Client: What surface does this nanobody cover on its target, the steroid delta-isomerase from Burkholderiaceae?

The target sequence is: MSIDTTKTMTMDASKSAGMKATLLDYVAAFNAADAERVVALFADDATVEDPVGSPVIAGRERILAFYRHAASLGARLEVVAPPRGSHGNAAALSFAVYARMQGHSVRIDVTDVMTFGADGRITGMRAFWGPDDVHPQ

The starting nanobody is: EVQLVESGGGLVQPGGSLRLSCAASGFLFLAYLMSWVRQAPGKGLEWVSYIRHLGYEINYADSVKGRFTISRDNSKNTLYLQMNSLRAEDTASYYCARIDGGDPERNVWGQGTLVTVSS

Predicted structure:
């Protein structure tokens, strides 16, 4: 048995860990109000359903507009639990959204579930929150 | 009790404008997706526009894009529809709706306000 010292044992991350890292990158980009950086995490044909039960937003241009609008409201995410991976192509993150519009300050308690393609890009985002998760501040 | 009350309908000439209002009560207005839906005489329901909670995403039916503007004032619990460049085919009863994404039978509807576009 020979030891091959020229081999590199780098870049070997589990898919589950990679998905968690992307969820945290999403939060960082969102909180920087950098909608282009947020959308760069998404596949070209990705979908956003926010909240679940609302009309689906499809494709990069419409998703970019969605996140640019969120930035214009000064929306900010505060992670409330570590991200959760899976044995499949999906991962979840729970956070509070803080936003201000027309003199209202609001907190929305959200869990996102995102699906991922083979290239590590987000193929779908589903945001779970109901009317009872909306809290006027 | 949950209520939606539309107002602002009436008779208007082609090319004219109207602003519809929908006063909401009995629920946390800002937490809900709100929609306008219309029904022309003898026709089925036609979705017109929606506005997401907090107003951060808005969409329109192709038939009204560029002419109608939906908005909401969450401090007054009021949904609006500004209708410009009105046409005869816009004649309809206009309904305000609180949308339940999981069960359409749980949608809450107003009683409607009639818009008539005629010479």
């Amino acid at each position: 048995m020979s030891i091959d010292t020229t081999k590199t044992m780098t870049m070997d991350a589990s898919k589950s860990a990679g998905m968690k890292a992307t969820l945290l990158d999403y939060v960082a980009a969102f909180n920087a109000a950098d909608a282009e950086r947020v959308v760069a995490l998404f596949a070209d044909d990705a979908t956003v359903e926010d909240p679940v039960g609302s009309p689906v937003i499809a494709g990069r241009e419409r998703i970019l507009a969605f996140y640019r609008h969120a930035a214009s409201l000064g929306a900010r995410l505060e992670v409330v639990a570590p991200p959760r991976g899976s044995h499949g192509n999906a991962a979840a993150l729970s956070f509070a959204v803080y936003a201000r519009m027309q003199g209202h300050s609001v907190r929305i308690d959200v869990t996102d579930v995102m699906t991922f393609g083979a290239d590590g890009r987000i193929t779908g985002m589903r945001a779970f929150w109901g009317p009872d998760d909306v809290h006027p501040q | 009790e949950v209520q939606l009350v539309e107002s602002g309908g009436g008779l208007v000439q082609p090319g004219g404008s109207l602003r519809l209002s929908c006063a909401a009560s009995g629920f946390l207005f800002l937490a809900y997706l709100m929609s306008w839906v219309r029904q022309a005489p003898g026709k089925g329901l036609e979705w017109v526009s929606y506005i997401r909670h907090l107003g951060y995403e808005i969409n329109y039916a192709d038939s009204v894009k560029g002419r109608f503007t939906i908005s909401r004032d969450n401090s007054k619990n009021t949904l609006y529809l500004q209708m410009n460049s009105l046409r005869a085919e816009d004649t309809a009863s206009y309904y305000c709706a609180r949308i339940d994404g999981g069960d359409p039978e749980r949608n809450v509807w107003g009683q409607g306000t009639l818009v008539t576009v005629s010479s």

Consultant: It covers a patch of loops, helices and strands, where prolines and other hydrophobic side chains lie among several polar and charged ones. Its first two binding loops, CDR1 and CDR2, make most of the starting contacts. Every structure and binding effect here comes from computation, not experiment.

Client: In CDR1, Leu33 grazes target Ser54 and Pro55. In CDR2, Tyr56 rests against target His69 and Leu73, with a backbone hydrogen bond to that histidine. Is Leu33His + Tyr56Ser predicted to make the binder stickier?

Consultant: No, less sticky in the prediction, so the starting design remains the incumbent, our best so far. The variant has no reliable placement on the target, leaving no new contacts to explain the loss.

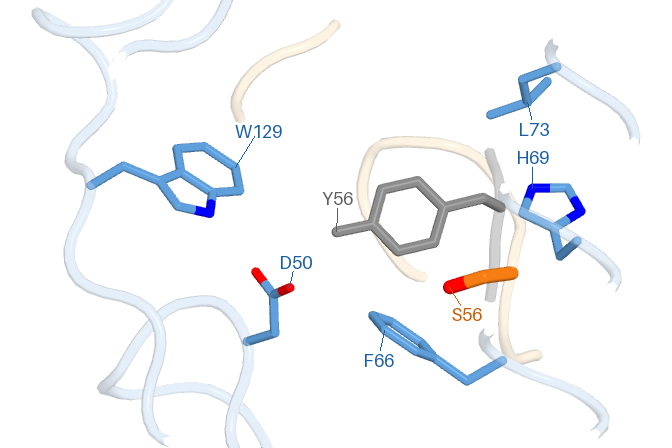
Tyr56Ser is shown near target Phe66, His69 and Leu73, with the old side chain gray, the new one orange and target residues blue. Each close-up shows one of several predicted models, with close polar atoms joined by dashes; the text counts only contacts that most of the models share.

Client: In CDR2, Ile58 makes no steady contact and Asn59 brushes target Arg62. Would Ile58Thr + Asn59Gln be a step backward?

Consultant: No, a predicted step forward, and both edits join the incumbent. Thr58 still has no steady partner, and the longer Gln59 only brushes the same arginine, so the contacts don't explain the gain.

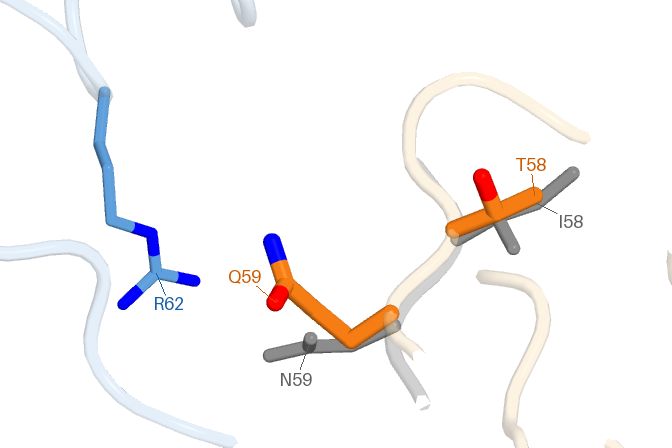
Asn59Gln and Ile58Thr appear with target Arg62.

Client: Arg52 in CDR2 hydrogen-bonds to target Ser54 and the backbone of target Asp50 and Pro55, and leans on target Ile57. Binder Leu54 meets target Met101, Val106 and Ile108. Is Arg52Tyr + Leu54Ser predicted to be the better binder?

Consultant: No, predicted worse, and the incumbent stays. No trustworthy pose emerges. Removing both arginine's hydrogen-bonding group and leucine's hydrophobic bulk may be costly, but their effects can't be separated.

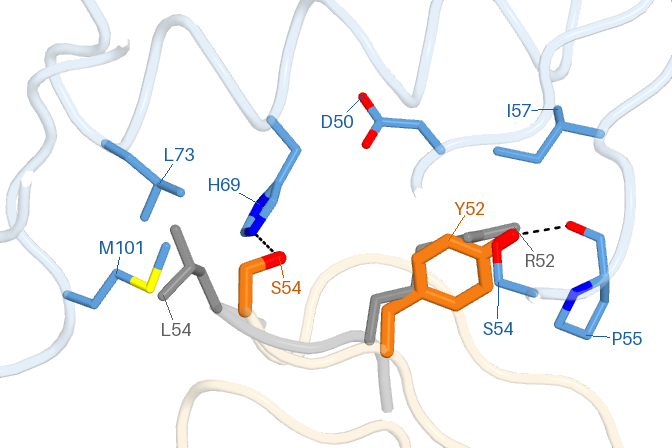
Arg52Tyr + Leu54Ser is shown with target Asp50, Ser54, Pro55, Ile57 and Met101.

Client: Tyr32 in CDR1 touches target Pro131, while binder Tyr56 now lies against target Phe66, His69, Ala70 and Leu73, keeping its backbone bond. Would Tyr32Phe + Tyr56Arg bind better or worse than the incumbent?

Consultant: Far worse, by prediction, with no dependable pose. Arginine may be a poor match for that largely nonpolar stretch, though losing the Tyr32 hydroxyl could also matter.

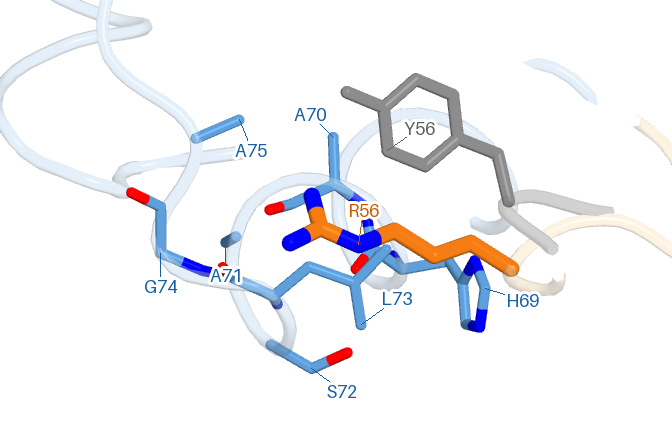
Tyr56Arg is laid onto the earlier design's pose beside target His69, Ala70 and Leu73.

Client: Leu28 in CDR1 sits against target Val134 and Pro136, and binder Tyr56 has those same contacts around target His69. Should Leu28Ile + Tyr56Gly be avoided?

Consultant: No, it boosts predicted binding and becomes the incumbent. Ile28 keeps both partners, while Gly56 only skims target His69. Binder Leu54 gains a backbone hydrogen bond to that histidine and contact with target Leu73. Meanwhile, binder Glu57 leaves target Ile57, and framework Arg72 loses its backbone bond to target Gln102. Glycine perhaps lets CDR2 settle differently, but neither edit is tested alone.

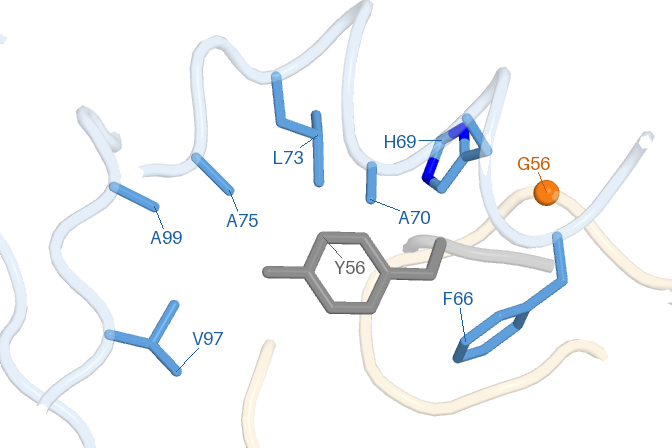
Tyr56Gly appears with target Phe66, His69, Ala70 and Leu73.

Client: Binder Ile28 contacts target Val134 and Pro136, and binder Leu33 now rests on target Pro55. Is it true that Ile28Thr + Leu33Ser would leave binding unaffected?

Consultant: No, computed binding drops sharply, and neither edit is kept. The variant can't be placed with confidence. Both edits put smaller, polar side chains opposite nonpolar ones, which plausibly weakens the packing.

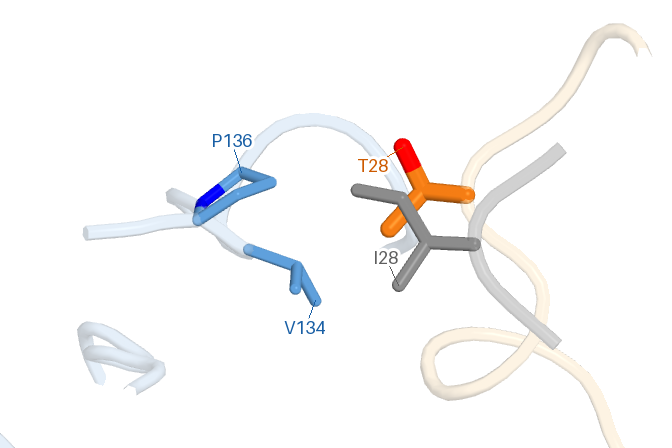
Ile28Thr is shown beside target Val134 and Pro136.

Client: Tyr50 in CDR2 also rests on target Pro55, and binder Gly56 skims target His69. Does Tyr50Arg + Gly56Leu make the modelled binder stickier?

Consultant: No, it is predicted to be much less sticky, with no credible pose. Aromatic rings often sit well against proline, so arginine may sacrifice a useful fit. Leucine could also restrict the loop.

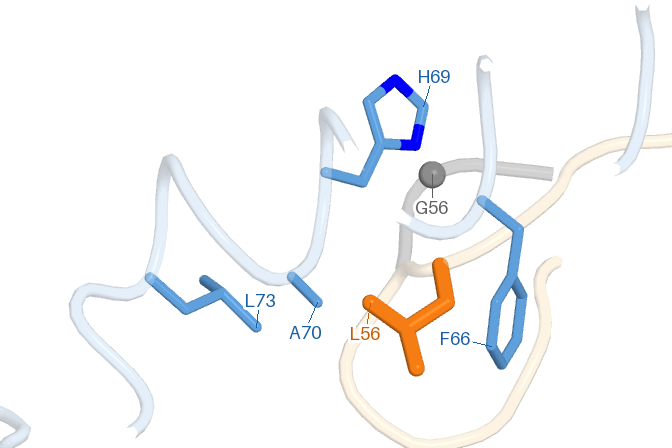
Gly56Leu appears near target Phe66, His69, Ala70 and Leu73.

Client: With binder Leu33 on target Pro55 and binder Gly56 just reaching target His69, would Leu33Lys + Gly56Ala be a step backward?

Consultant: Yes, predicted binding worsens greatly, and the placement is uncertain. Proline offers lysine no countercharge, and even alanine might disfavor a backbone shape that glycine allows.

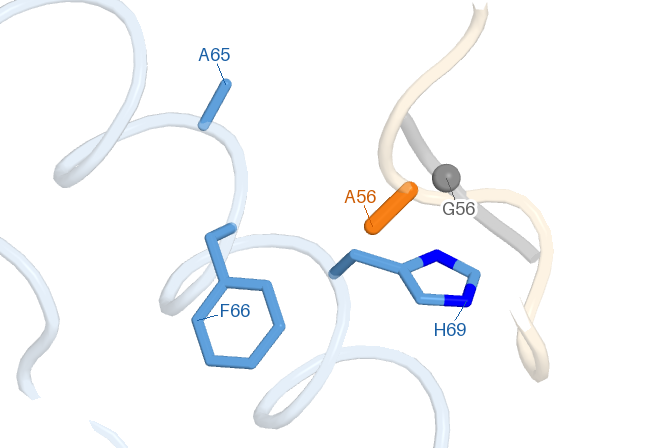
Gly56Ala is laid onto the earlier design's pose near target Ala65, Phe66 and His69.

Client: Binder Arg52 still bonds to target Asp50, Ser54 and Pro55, and binder Gly56 grazes target His69. Is Arg52Ile + Gly56Ser predicted to be the better binder?

Consultant: No, predicted far worse, without a reliable pose to inspect. The pair may give up hydrogen bonds and loop freedom while gaining nothing in return.

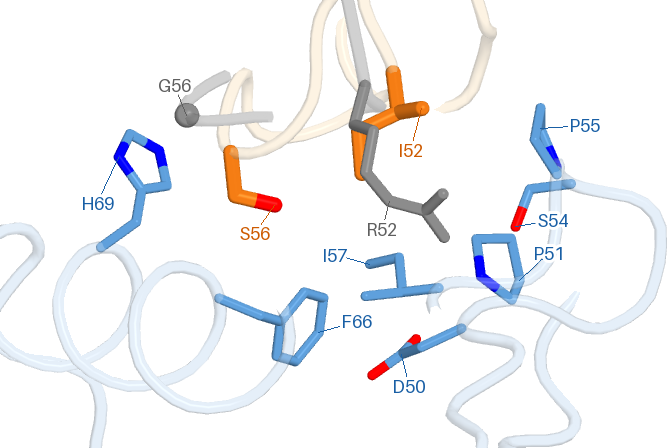
Arg52Ile + Gly56Ser is shown with target Asp50, Ser54, Pro55 and His69.

Client: Ala31 in CDR1 sits against target Val134, and Gly101 in CDR3 brushes target Gly53. Would Ala31Gly + Gly101Met bind better or worse than the incumbent?

Consultant: Worse, as computed. The new methionine lies against target Gly53 and Ser54, but binder Gly31 only grazes target Trp129, Pro131 and Val134, and binder Ile28 loses target Pro136. Looser CDR1 packing may outweigh the added CDR3 contact.

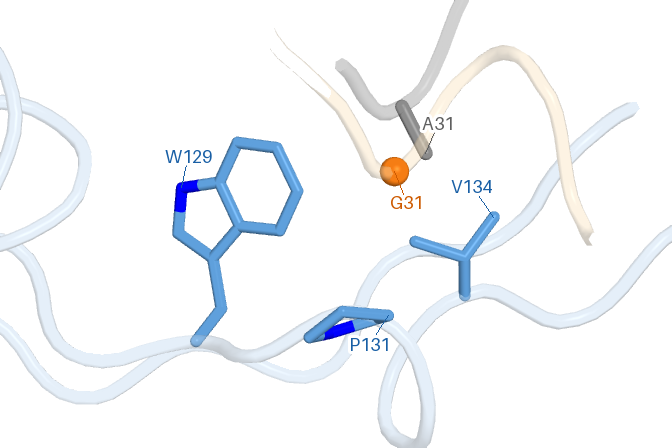
Ala31Gly appears beside target Trp129, Pro131 and Val134.

Client: Leu30 in CDR1 contacts target Met101, while binder Gly56 skims target His69. Should Leu30Phe + Gly56Phe be avoided?

Consultant: Yes, predicted binding drops. Binder Phe30 reaches target Met101 and Val106, and binder Phe56 presses against target His69. These added contacts don't explain the loss, though accommodating the rings might strain the loops.

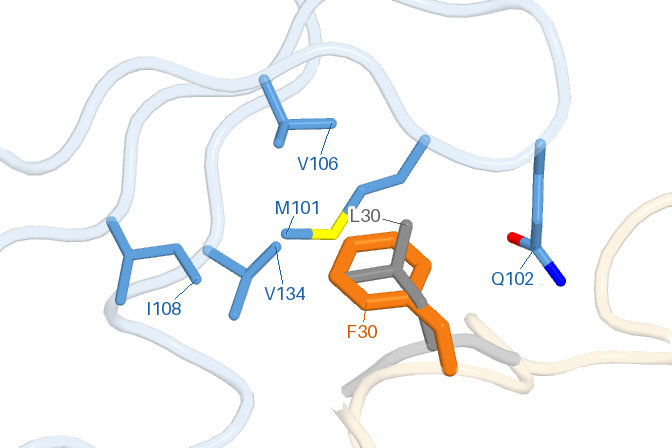
Leu30Phe is shown among target Met101, Val106, Ile108 and Val134.

Client: Binder Leu33 rests on target Pro55, and binder Arg52 hydrogen-bonds to that same target loop. Is it true that Leu33Ser + Arg52Pro would leave binding unaffected?

Consultant: No, binding is expected to drop. Neither new residue holds a steady contact, and binder His53 loses target Pro51, although binder Leu30 gains target Val106 and Val134. Reduced contact with the proline-bearing target loop is a likely cause.

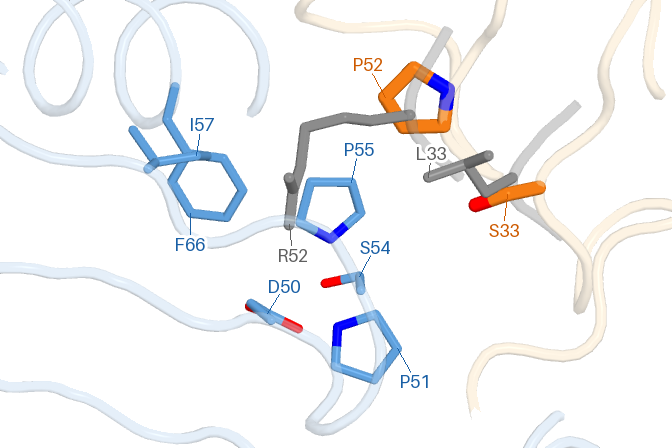
Arg52Pro + Leu33Ser appears with target Asp50, Pro51, Ser54 and Pro55.

Client: Binder Gly56 and Gln59 lightly touch target His69 and Arg62, respectively. Is Gly56His + Gln59Trp expected to make the binder stickier?

Consultant: No, far less sticky by prediction. No convincing pose emerges, so crowding of CDR2 by the bulky rings is only a possibility.

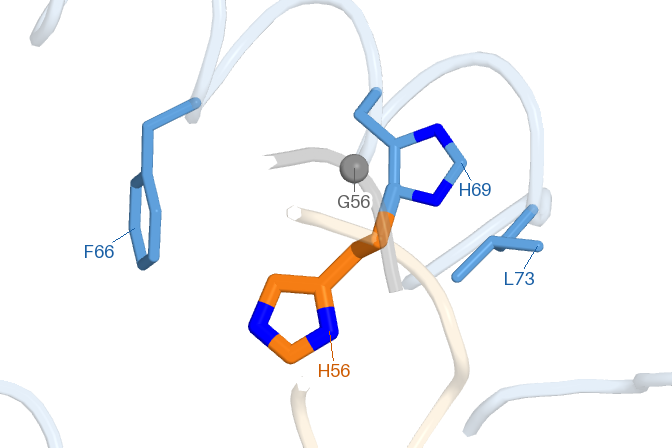
Gly56His is shown near target Phe66, His69 and Leu73.

Client: Binder Arg52 has its bonds to target Asp50, Ser54 and Pro55, and binder Gln59 brushes target Arg62. Would Arg52Asn + Gln59Asn be a step backward?

Consultant: Yes, modelled binding worsens. Asn52 merely grazes target Phe66, and Asn59 brushes the same arginine. Binder Leu30 gains target Val106 and binder Glu57 regains target Ile57, but binder His53 again loses target Pro51. Those gains apparently don't make up for what is lost along the target loop.

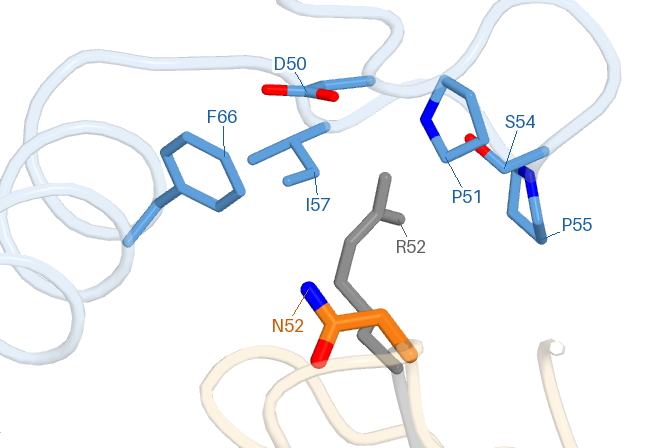
Arg52Asn appears with target Asp50, Pro51, Ser54, Pro55 and Phe66.

Client: Besides making those hydrogen bonds, binder Arg52 leans on target Ile57, while Glu57 in CDR2 forms a salt bridge with target Arg62. Is Arg52Val + Glu57Asp predicted to be the better binder?

Consultant: Yes, predicted better, and it becomes the incumbent. Val52 has no steady contact, but Asp57 keeps the salt bridge and also meets target Ile57. Binder Leu30 gains target Val106 and Val134, while binder Leu54 loses target Leu73. The arginine's bonds are thus dispensable in this pairing. Binder His53 keeps target Pro51, unlike in the proline and asparagine variants. That may help, as may a closer fit by the shorter acid, but neither edit earns the credit alone.

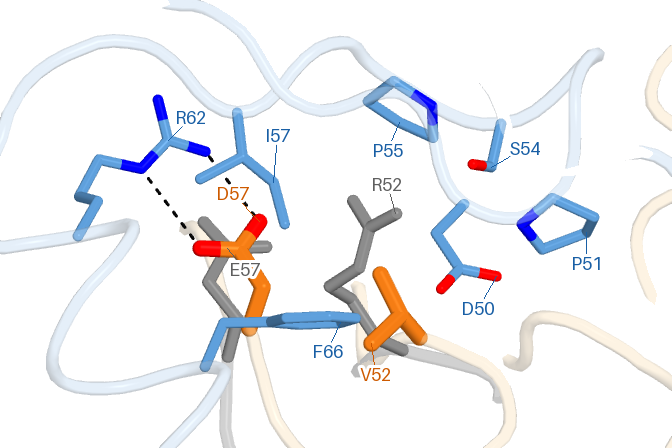
Arg52Val + Glu57Asp is shown with target Pro51, Pro55, Ile57 and Arg62.

Client: Binder Leu30 now nestles against target Met101, Val106 and Val134, and Gly55 in CDR2 grazes target His69. Would Leu30Lys + Gly55Asp bind better or worse than the incumbent?

Consultant: Far worse in the prediction, with no dependable placement. Burying lysine's charge in a hydrophobic patch is probably costly, and aspartate may disturb the CDR2 backbone.

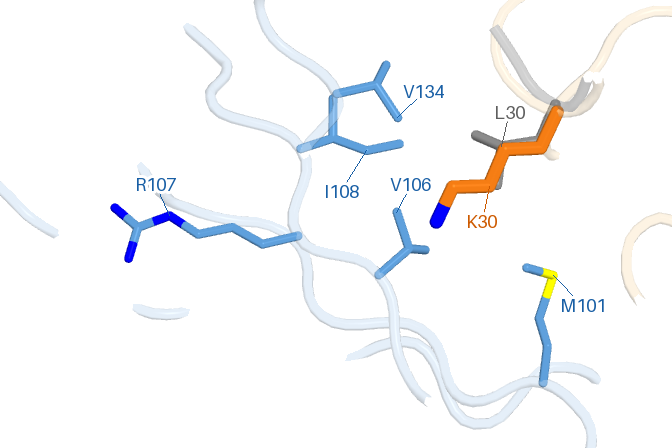
Leu30Lys is laid onto the earlier design's pose beside target Met101, Val106 and Val134.

Client: Which design is best overall?

Consultant: The incumbent, carrying Leu28Ile + Arg52Val + Tyr56Gly + Glu57Asp + Ile58Thr + Asn59Gln. It is predicted to bind far better than the start, with a confidently modelled interface.

Its sequence is: EVQLVESGGGLVQPGGSLRLSCAASGFIFLAYLMSWVRQAPGKGLEWVSYIVHLGGDTQYADSVKGRFTISRDNSKNTLYLQMNSLRAEDTASYYCARIDGGDPERNVWGQGTLVTVSS

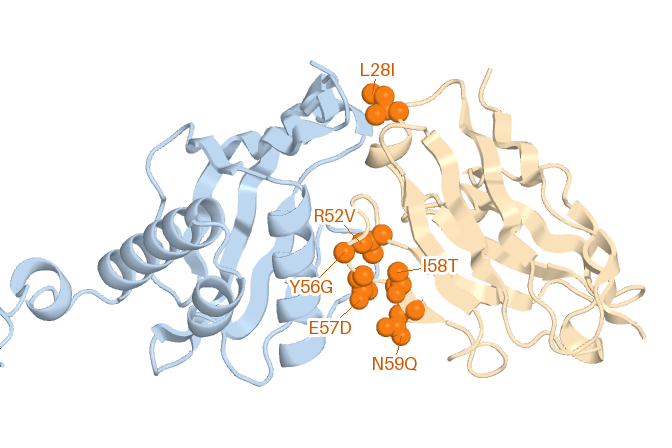
The whole final complex shows the target in pale blue and the binder in pale orange, with side chains that differ from the start as orange spheres.

Client: What does this target want from a binder?

Consultant: The predictions favor hydrophobic side chains of moderate size in CDR1: Ile28 against target Val134 and Pro136, Leu30 against target Met101, Val106 and Val134, and the smaller Ala31 against target Pro131 and Val134. They also favor covering the target's prolines. Binder Tyr32 meets target Pro131, binder Leu33 and Tyr50 share target Pro55, and binder His53 meets target Pro51 and Trp129.

In CDR2, they favor an acid at 57 facing target Arg62, best as aspartate paired with Val52, with binder Gln59 against the same arginine. Glycine is preferred at binder position 56, near where Leu54 makes its backbone bond to target His69. In the framework, Asn74 touches target Met101 and Ser75 hydrogen-bonds to target Gln102.

The predictions disfavor variants with polar or charged replacements at binder positions 28, 30, 33 or 50, or with side chains added to Gly55 or Gly56, and extra contact from bulkier residues need not help. Because the edits all come in pairs, each single-position preference remains an inference.